Biochemist: The target is a glutaredoxin domain-containing protein from Mesangiospermae.

Target sequence: MDRVMKMASERAVVIFTLSSCCMCHTVTRLFCDLGVNALVHELDQDPRGKEMERALLKLLGRGPPVPAVFIGGKLVGGTNKIMSLHLGGELIPMLKNAGALWL

Starting nanobody, numbered sequentially: QWQLVESGGGLVQAGGSLRLSCTASGFTVRDRHHGWYRQTAGNEREWVAFIDLRGGPAYADSVKGRFTISRDNAKNTVYLQMNSLKPEDTAVYYCAAWSTRYERSSWGQGTPVTVSS

Backbone model:
Amino acid sequence: MDRVMKMASERAVVIFTLSSCCMCHTVTRLFCDLGVNALVHELDQDPRGKEMERALLKLLGRGPPVPAVFIGGKLVGGTNKIMSLHLGGELIPMLKNAGALWL
Amino acid sequence: QWQLVESGGGLVQAGGSLRLSCTASGFTVRDRHHGWYRQTAGNEREWVAFIDLRGGPAYADSVKGRFTISRDNAKNTVYLQMNSLKPEDTAVYYCAAWSTRYERSSWGQGTPVTVSS
């Protein structure tokens, strides 16, 4: 839990991923297309990755533990939430408020 | 003026199929992220499907394996092929487009889909 929250605070946008996760690649590419320089953390490359994966499951409540997206140090959600915000026109304002997009 | 017009909704029996169309005018579908979302009465809008600039699709878990999003640049249209429909798929379906270039989203008026048991 503490490691996840500390790492989630390192950048305006932090995405926890697994290298085998197709939706993680899709979400990461979405932020790239928006011009966001997100910090992508691959859990399967972290020696504490399994511990962090369990913490993310608890934080998200339902569904898979990745992708898990933090904006401004706060958990926003996984794939379904990010796509809903984007399709609803809410994601870009949220990114601007967090300093992840300029102008 | 930018417009998205959804069509292809209607009444269908469970297990049936529908193909929704989302035709753009005033802009091209090639340069945007596109998606579909749906809304039932009294509920928040739910994301259904997404297609990126390179044609890479993504789907909500509730529709994965049953729905397919696609883009036809020549017809300036985005499609949602819905197979194996269930009563819980009943909703008004909206398409959406985003331009990172203009930092704006566009919405259609919605097309109702009813799946009877």

Structural biologist: Every structure and binding change here is computed, and none is confirmed by measurement.

Biochemist: The binder's Pro57, in CDR2, makes no consistent target contact. Does P57V damage the interface?

Structural biologist: Yes, predicted binding suffers. The variant has no reliable pose, so contacts can't explain it, but proline may help hold the loop's shape.

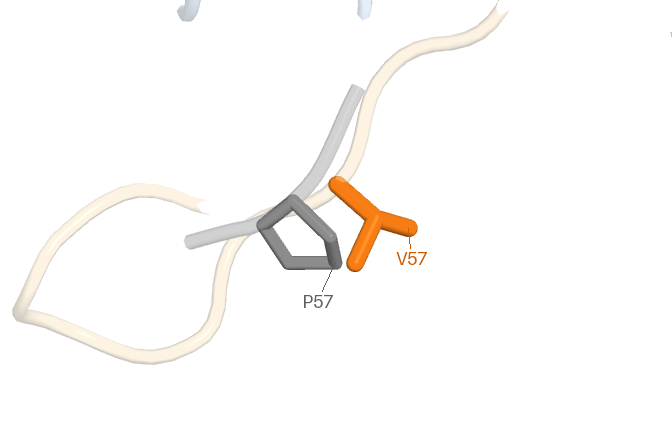
P57V, with the old side chain gray and the new orange; target residues, blue elsewhere, are too distant to draw. Here and below, any dashes link polar atoms that lie close in one sampled model; a bond that most other predictions lack is treated as absent in the text.

Biochemist: Arg54 in CDR2 forms a salt bridge with target Asp33 and lies against the like-charged target Arg29. Is R54S an upgrade?

Structural biologist: No, a predicted downgrade, with no dependable placement. Losing the salt bridge probably outweighs any relief from repulsion.

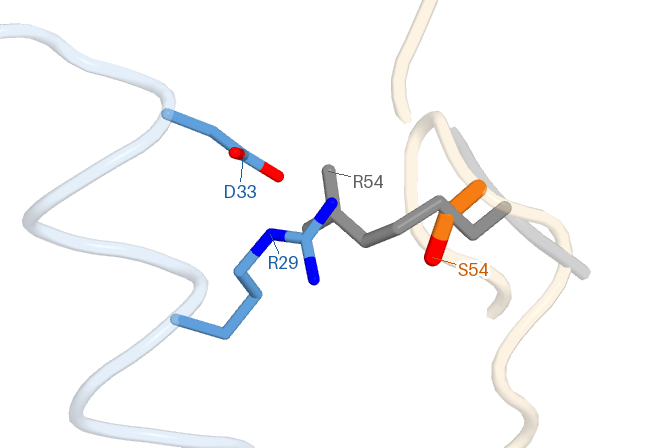
R54S beside target Arg29 and Asp33.

Biochemist: Phe50 in CDR2 rests against target Thr26, Leu30 and Met83. Does the nanobody bind better with F50H?

Structural biologist: No, it is predicted to bind far worse. Its pose is uncertain, but a smaller, polar ring likely suits this largely hydrophobic patch poorly.

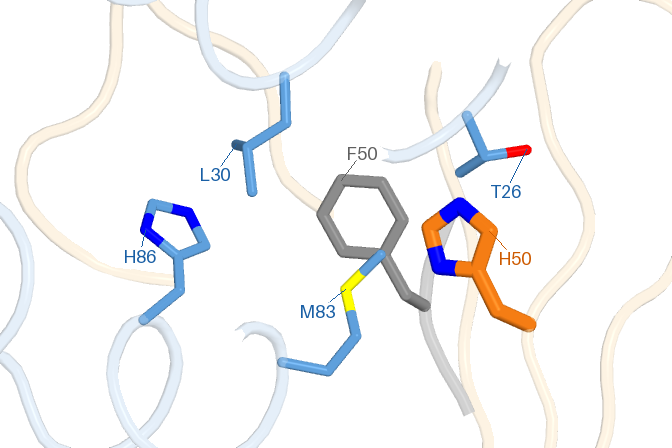
F50H among target Thr26, Leu30, Met83 and His86.

Biochemist: R54N replaces the arginine paired with target Asp33 by a neutral amide. How does it fare against the baseline, still our starting design?

Structural biologist: Far worse in the prediction, with no trustworthy pose. Asparagine can form hydrogen bonds, but presumably lacks the necessary reach and charge.

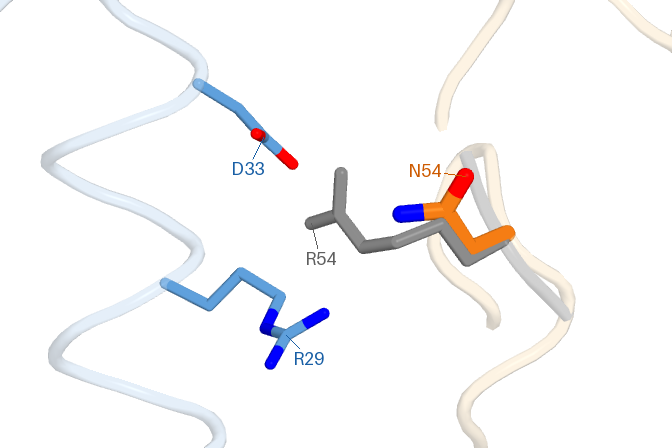
R54N laid onto the earlier pose, near target Arg29 and Asp33.

Biochemist: Ala58 in CDR2 touches target Met23. Is A58L worth synthesizing for tighter binding?

Structural biologist: No, it is expected to bind worse. No clear arrangement emerges; leucine may be too bulky for the space.

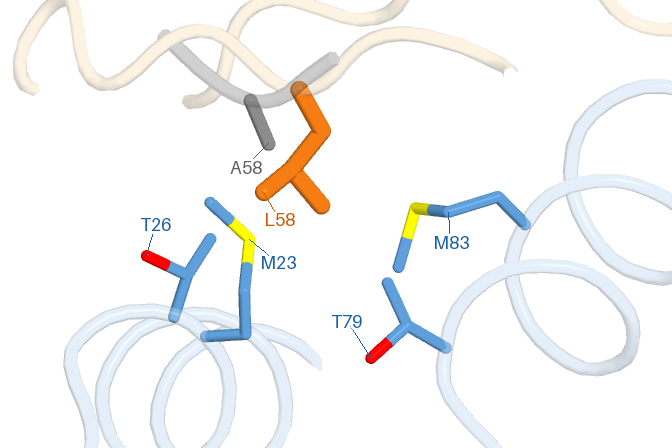
A58L with target Met23, Thr26, Thr79 and Met83.

Biochemist: Thr100 in CDR3 sits against target Leu34. Is binding better after T100S, or not?

Structural biologist: It is predicted to be about unchanged, so threonine stays. Serine just grazes target Asp33. A hydrogen bond to target His86 shifts from binder His33 to binder Trp98, and the salt bridge to target Lys96 goes. Threonine's methyl seems dispensable.

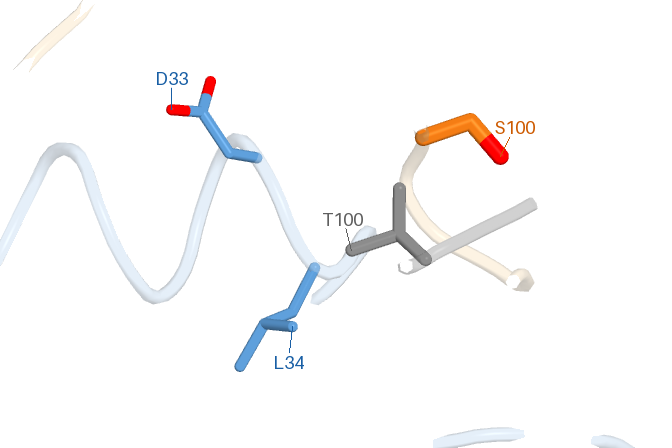
T100S near target Asp33 and Leu34.

Biochemist: Does T100I, at that same contact with target Leu34, damage the interface?

Structural biologist: No, predicted binding benefits, and this becomes the baseline. Isoleucine only brushes target Asp33, while binder Trp47 and Phe50 lose contact with target Leu87 and Leu30, respectively. The contacts don't explain the gain.

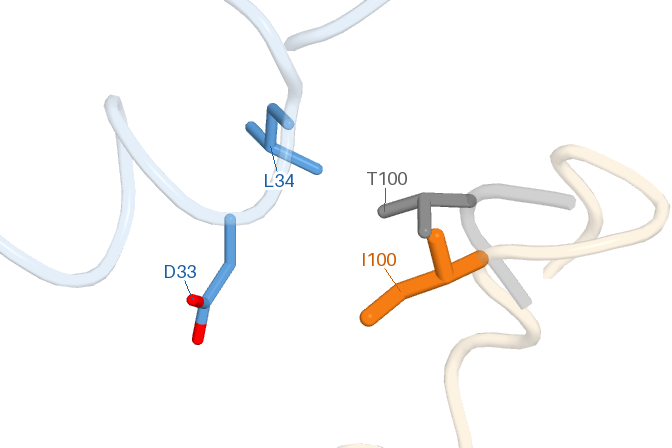
T100I near target Asp33 and Leu34.

Biochemist: The binder's His33, in CDR1, hydrogen-bonds to target Asp33 and His86. Is H33T an upgrade?

Structural biologist: No, a large predicted downgrade, without a reliable pose. Threonine is probably too short to bridge those partners.

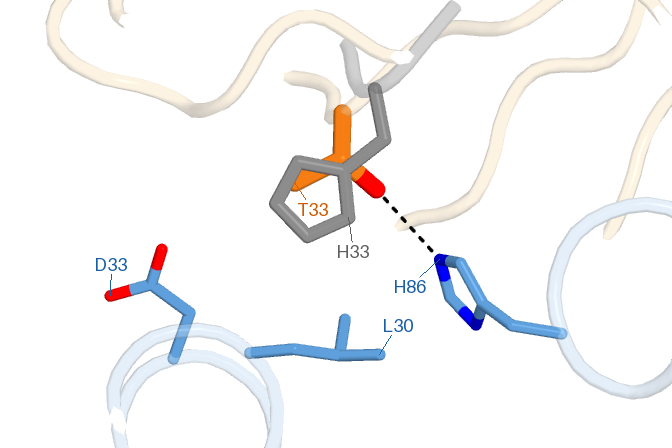
H33T with target Leu30, Asp33 and His86.

Biochemist: Does the nanobody bind better with R54D, which reverses the charge facing target Arg29 and Asp33?

Structural biologist: No, computed binding is far worse, and the placement is uncertain. Aspartate might attract the arginine, but likely turns the salt bridge with target Asp33 into repulsion.

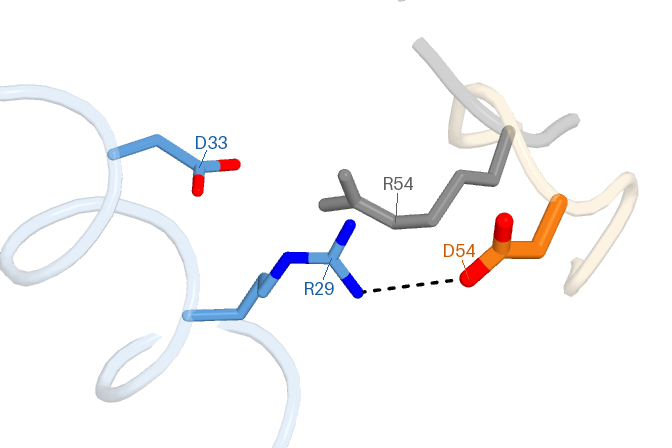
R54D beside target Arg29 and Asp33.

Biochemist: Trp98 in CDR3 lies against target His86, Gly89 and Ile92. How does W98F fare?

Structural biologist: It fares better in the prediction and joins T100I in the baseline. Phenylalanine keeps those contacts. Binder Asp52 gains a salt bridge to target Arg29, though it nears target Asp33, and binder Pro57 gains a backbone hydrogen bond to target Thr26. The smaller ring may let the nanobody settle more favorably.

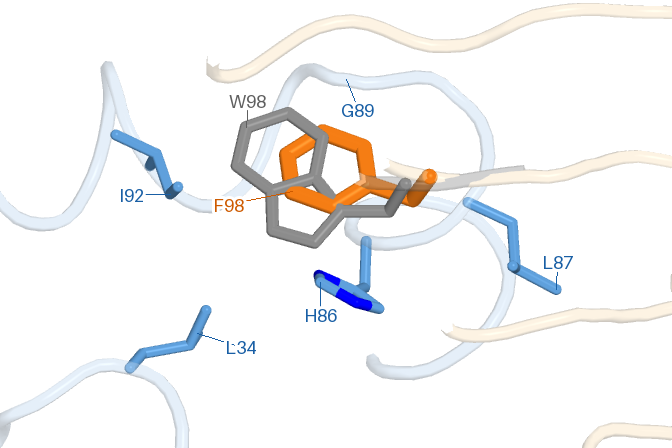
W98F among target Leu34, His86, Leu87, Gly89 and Ile92.

Biochemist: Glu103 in CDR3 touches target Ile92 and pairs with target Lys96. Is E103Y worth synthesizing?

Structural biologist: Probably not; predicted binding looks unchanged, so glutamate stays. Tyrosine meets target Ile92 and Leu101 and hydrogen-bonds to the backbone of target Leu34. That may simply offset the lost salt bridges to target Lys96 and Arg29.

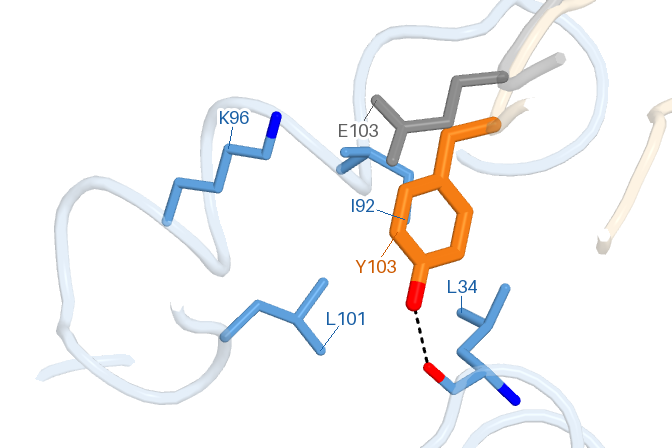
E103Y with target Leu34, Ile92, Lys96 and Leu101.

Biochemist: Tyr59 in CDR2 skims target Met23 and Asn80. Is binding better after Y59S, or not?

Structural biologist: Not better; it is modelled as about equal, and the baseline stands. Serine still grazes target Met23, which binder Trp47 and Ala58 now touch, while contacts with target Thr26 are lost. Tyrosine apparently contributes little.

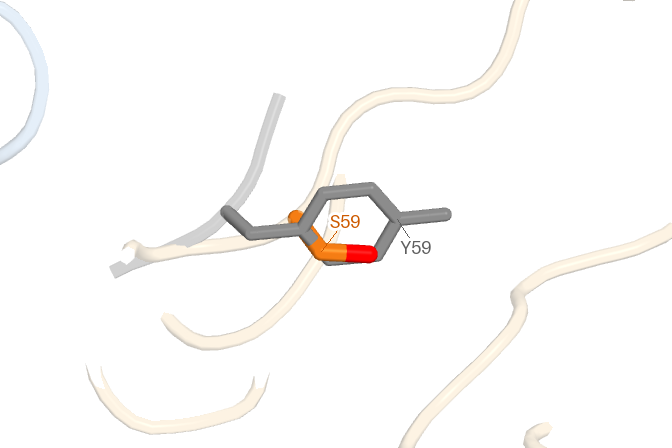
Y59S, with no target residue close enough to draw.

Biochemist: Leu53 in CDR2 only brushes target Asp33. Does L53G damage the interface?

Structural biologist: Yes, binding is expected to suffer. Glycine makes no lasting contact, and binder Pro57 loses its hydrogen bond to target Thr26. Added flexibility may unsettle the loop.

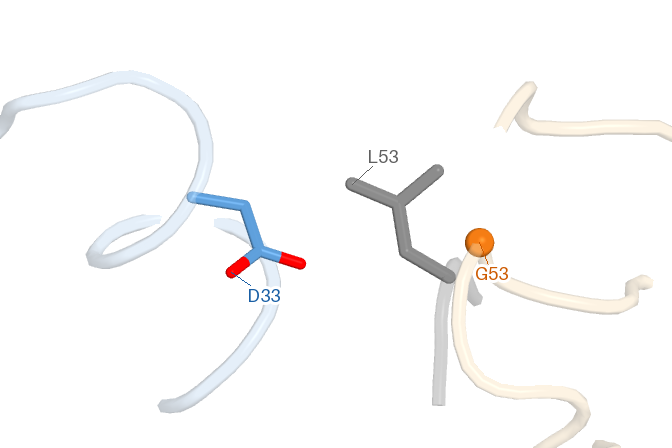
L53G near target Asp33.

Biochemist: Binder Phe50 now nestles against target Thr26, Met83 and Leu87. Is F50S an upgrade?

Structural biologist: No, a large predicted downgrade. Serine scarcely reaches target Met83 and Leu87, and binder His33 loses its hold on target Asp33. As with histidine, the patch seems to miss a large nonpolar ring.

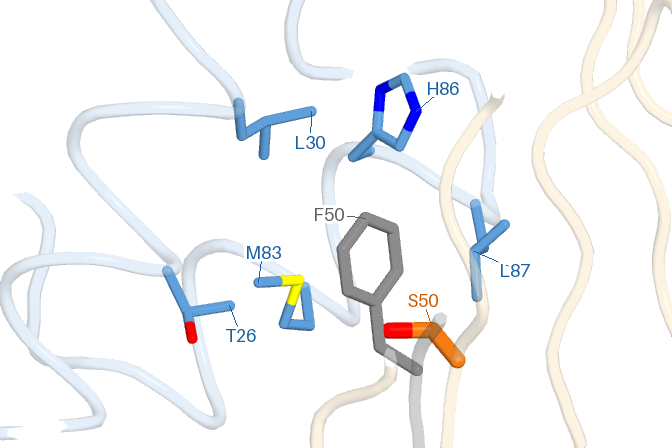
F50S among target Thr26, Leu30, Met83, His86 and Leu87.

Biochemist: The backbone of binder Pro57 now hydrogen-bonds to target Thr26. Does the nanobody bind better with P57L?

Structural biologist: No, it is predicted to bind far worse. That bond survives, but binder His33 and Ile100 lose packing against target Asp33. Together with the valine result, this suggests proline's rigidity positions other contacts.

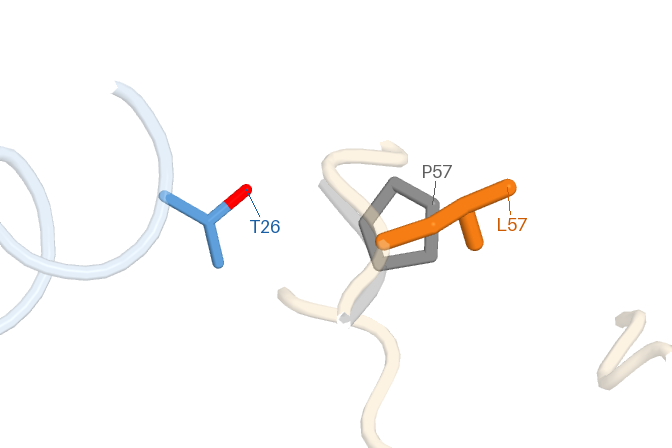
P57L beside target Thr26.

Biochemist: How does Y59W fare, replacing the binder tyrosine that skims target Met23 and Asn80?

Structural biologist: It fares better in the prediction and enters the baseline. Tryptophan lies against target Cys22 and Met23, and binder Ala58 regains contact with that methionine. The larger ring probably covers surface that tyrosine and serine hardly reach.

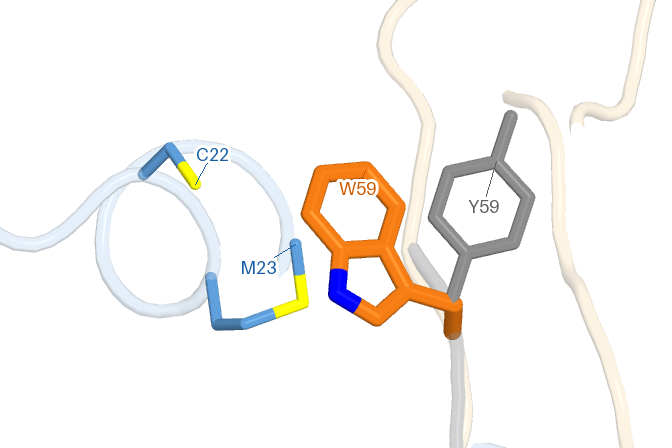
Y59W beside target Cys22 and Met23.

Biochemist: Gly35 in CDR1 lightly touches target Leu87. Is G35R worth synthesizing?

Structural biologist: No, it is expected to bind far worse, and no credible pose emerges. Glycine probably leaves room for the target helix, which a long, charged side chain would obstruct.

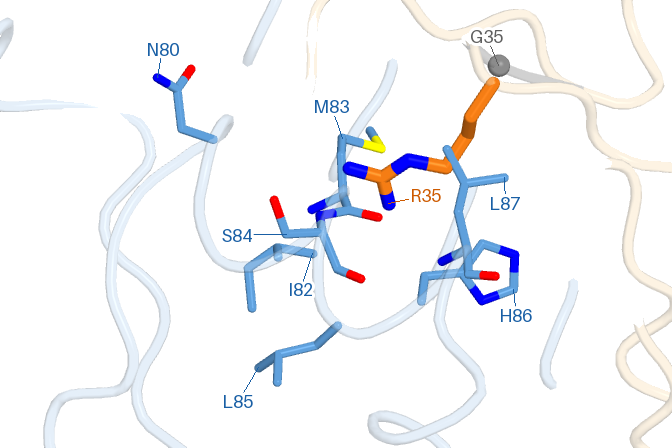
G35R laid onto the earlier pose, with target residues including Met83, Ser84, His86 and Leu87.

Biochemist: Binder Ala58 now contacts target Met23 and Thr26. Is binding better after A58D, or not?

Structural biologist: No, computed binding is far worse. The placement is unreliable, but burying a charge in this tight, uncharged spot is probably costly.

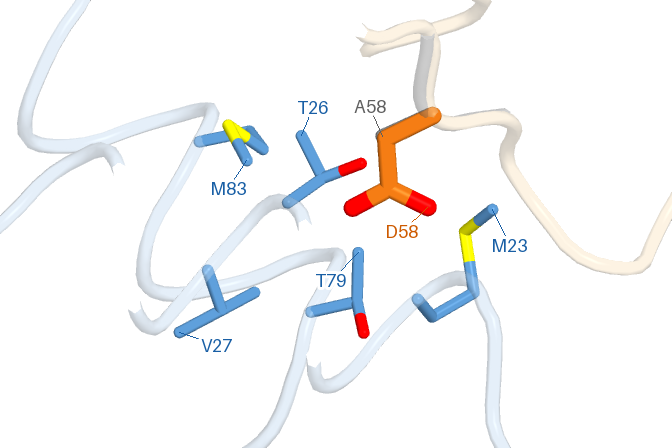
A58D laid onto the earlier pose, near target Met23, Thr26, Val27, Thr79 and Met83.

Biochemist: Does A58R, at that same contact with target Met23 and Thr26, damage the interface?

Structural biologist: Yes, predicted binding suffers greatly. Arginine presses against target Thr26 and the like-charged Arg29. The framework gains backbone hydrogen bonds to target Asn80, but binder His33 and Phe50 lose contacts. With leucine and aspartate also unfavorable, size is the likely common problem.

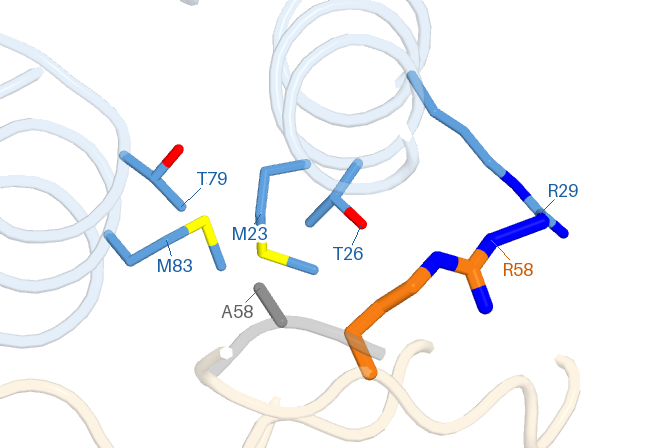
A58R with target Met23, Thr26, Arg29, Thr79 and Met83.

Biochemist: Which design is best overall?

Structural biologist: W98F/T100I/Y59W, which is predicted to bind far better than the start. Confidence in its modelled interface is moderate.

Its sequence: QWQLVESGGGLVQAGGSLRLSCTASGFTVRDRHHGWYRQTAGNEREWVAFIDLRGGPAWADSVKGRFTISRDNAKNTVYLQMNSLKPEDTAVYYCAAFSIRYERSSWGQGTPVTVSS

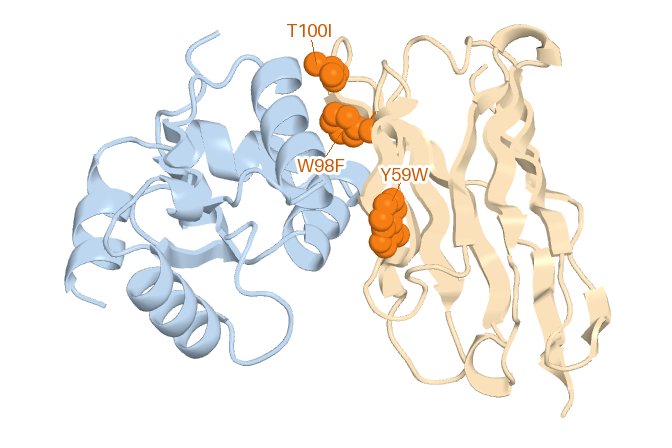
The whole final complex, target pale blue and binder pale orange, with the W98F/T100I/Y59W side chains as orange spheres.

Biochemist: What does this target want from a binder?

Structural biologist: The predictions favor aromatic rings sized to each patch: binder Phe50 against target Thr26, Met83 and Leu87, binder Trp59 against target Cys22 and Met23, and binder Phe98 against target His86, Leu87, Gly89 and Ile92. Framework Tyr37 and Trp47 also contact the helix carrying target Met83, though no substitution tests them.

Around target Asp33, they favor binder His33 for hydrogen bonding and binder Arg54 for its long reach and positive charge. Elsewhere in the binder, they prefer Ile100 for unclear reasons, and Leu53 and Pro57 probably for loop shape, while position 103 accepts glutamate or tyrosine.

They argue against bulk or charge at binder Gly35 and Ala58, polar replacements for binder Phe50, shorter neutral or acidic replacements for binder Arg54, and substitutions likely to loosen CDR2.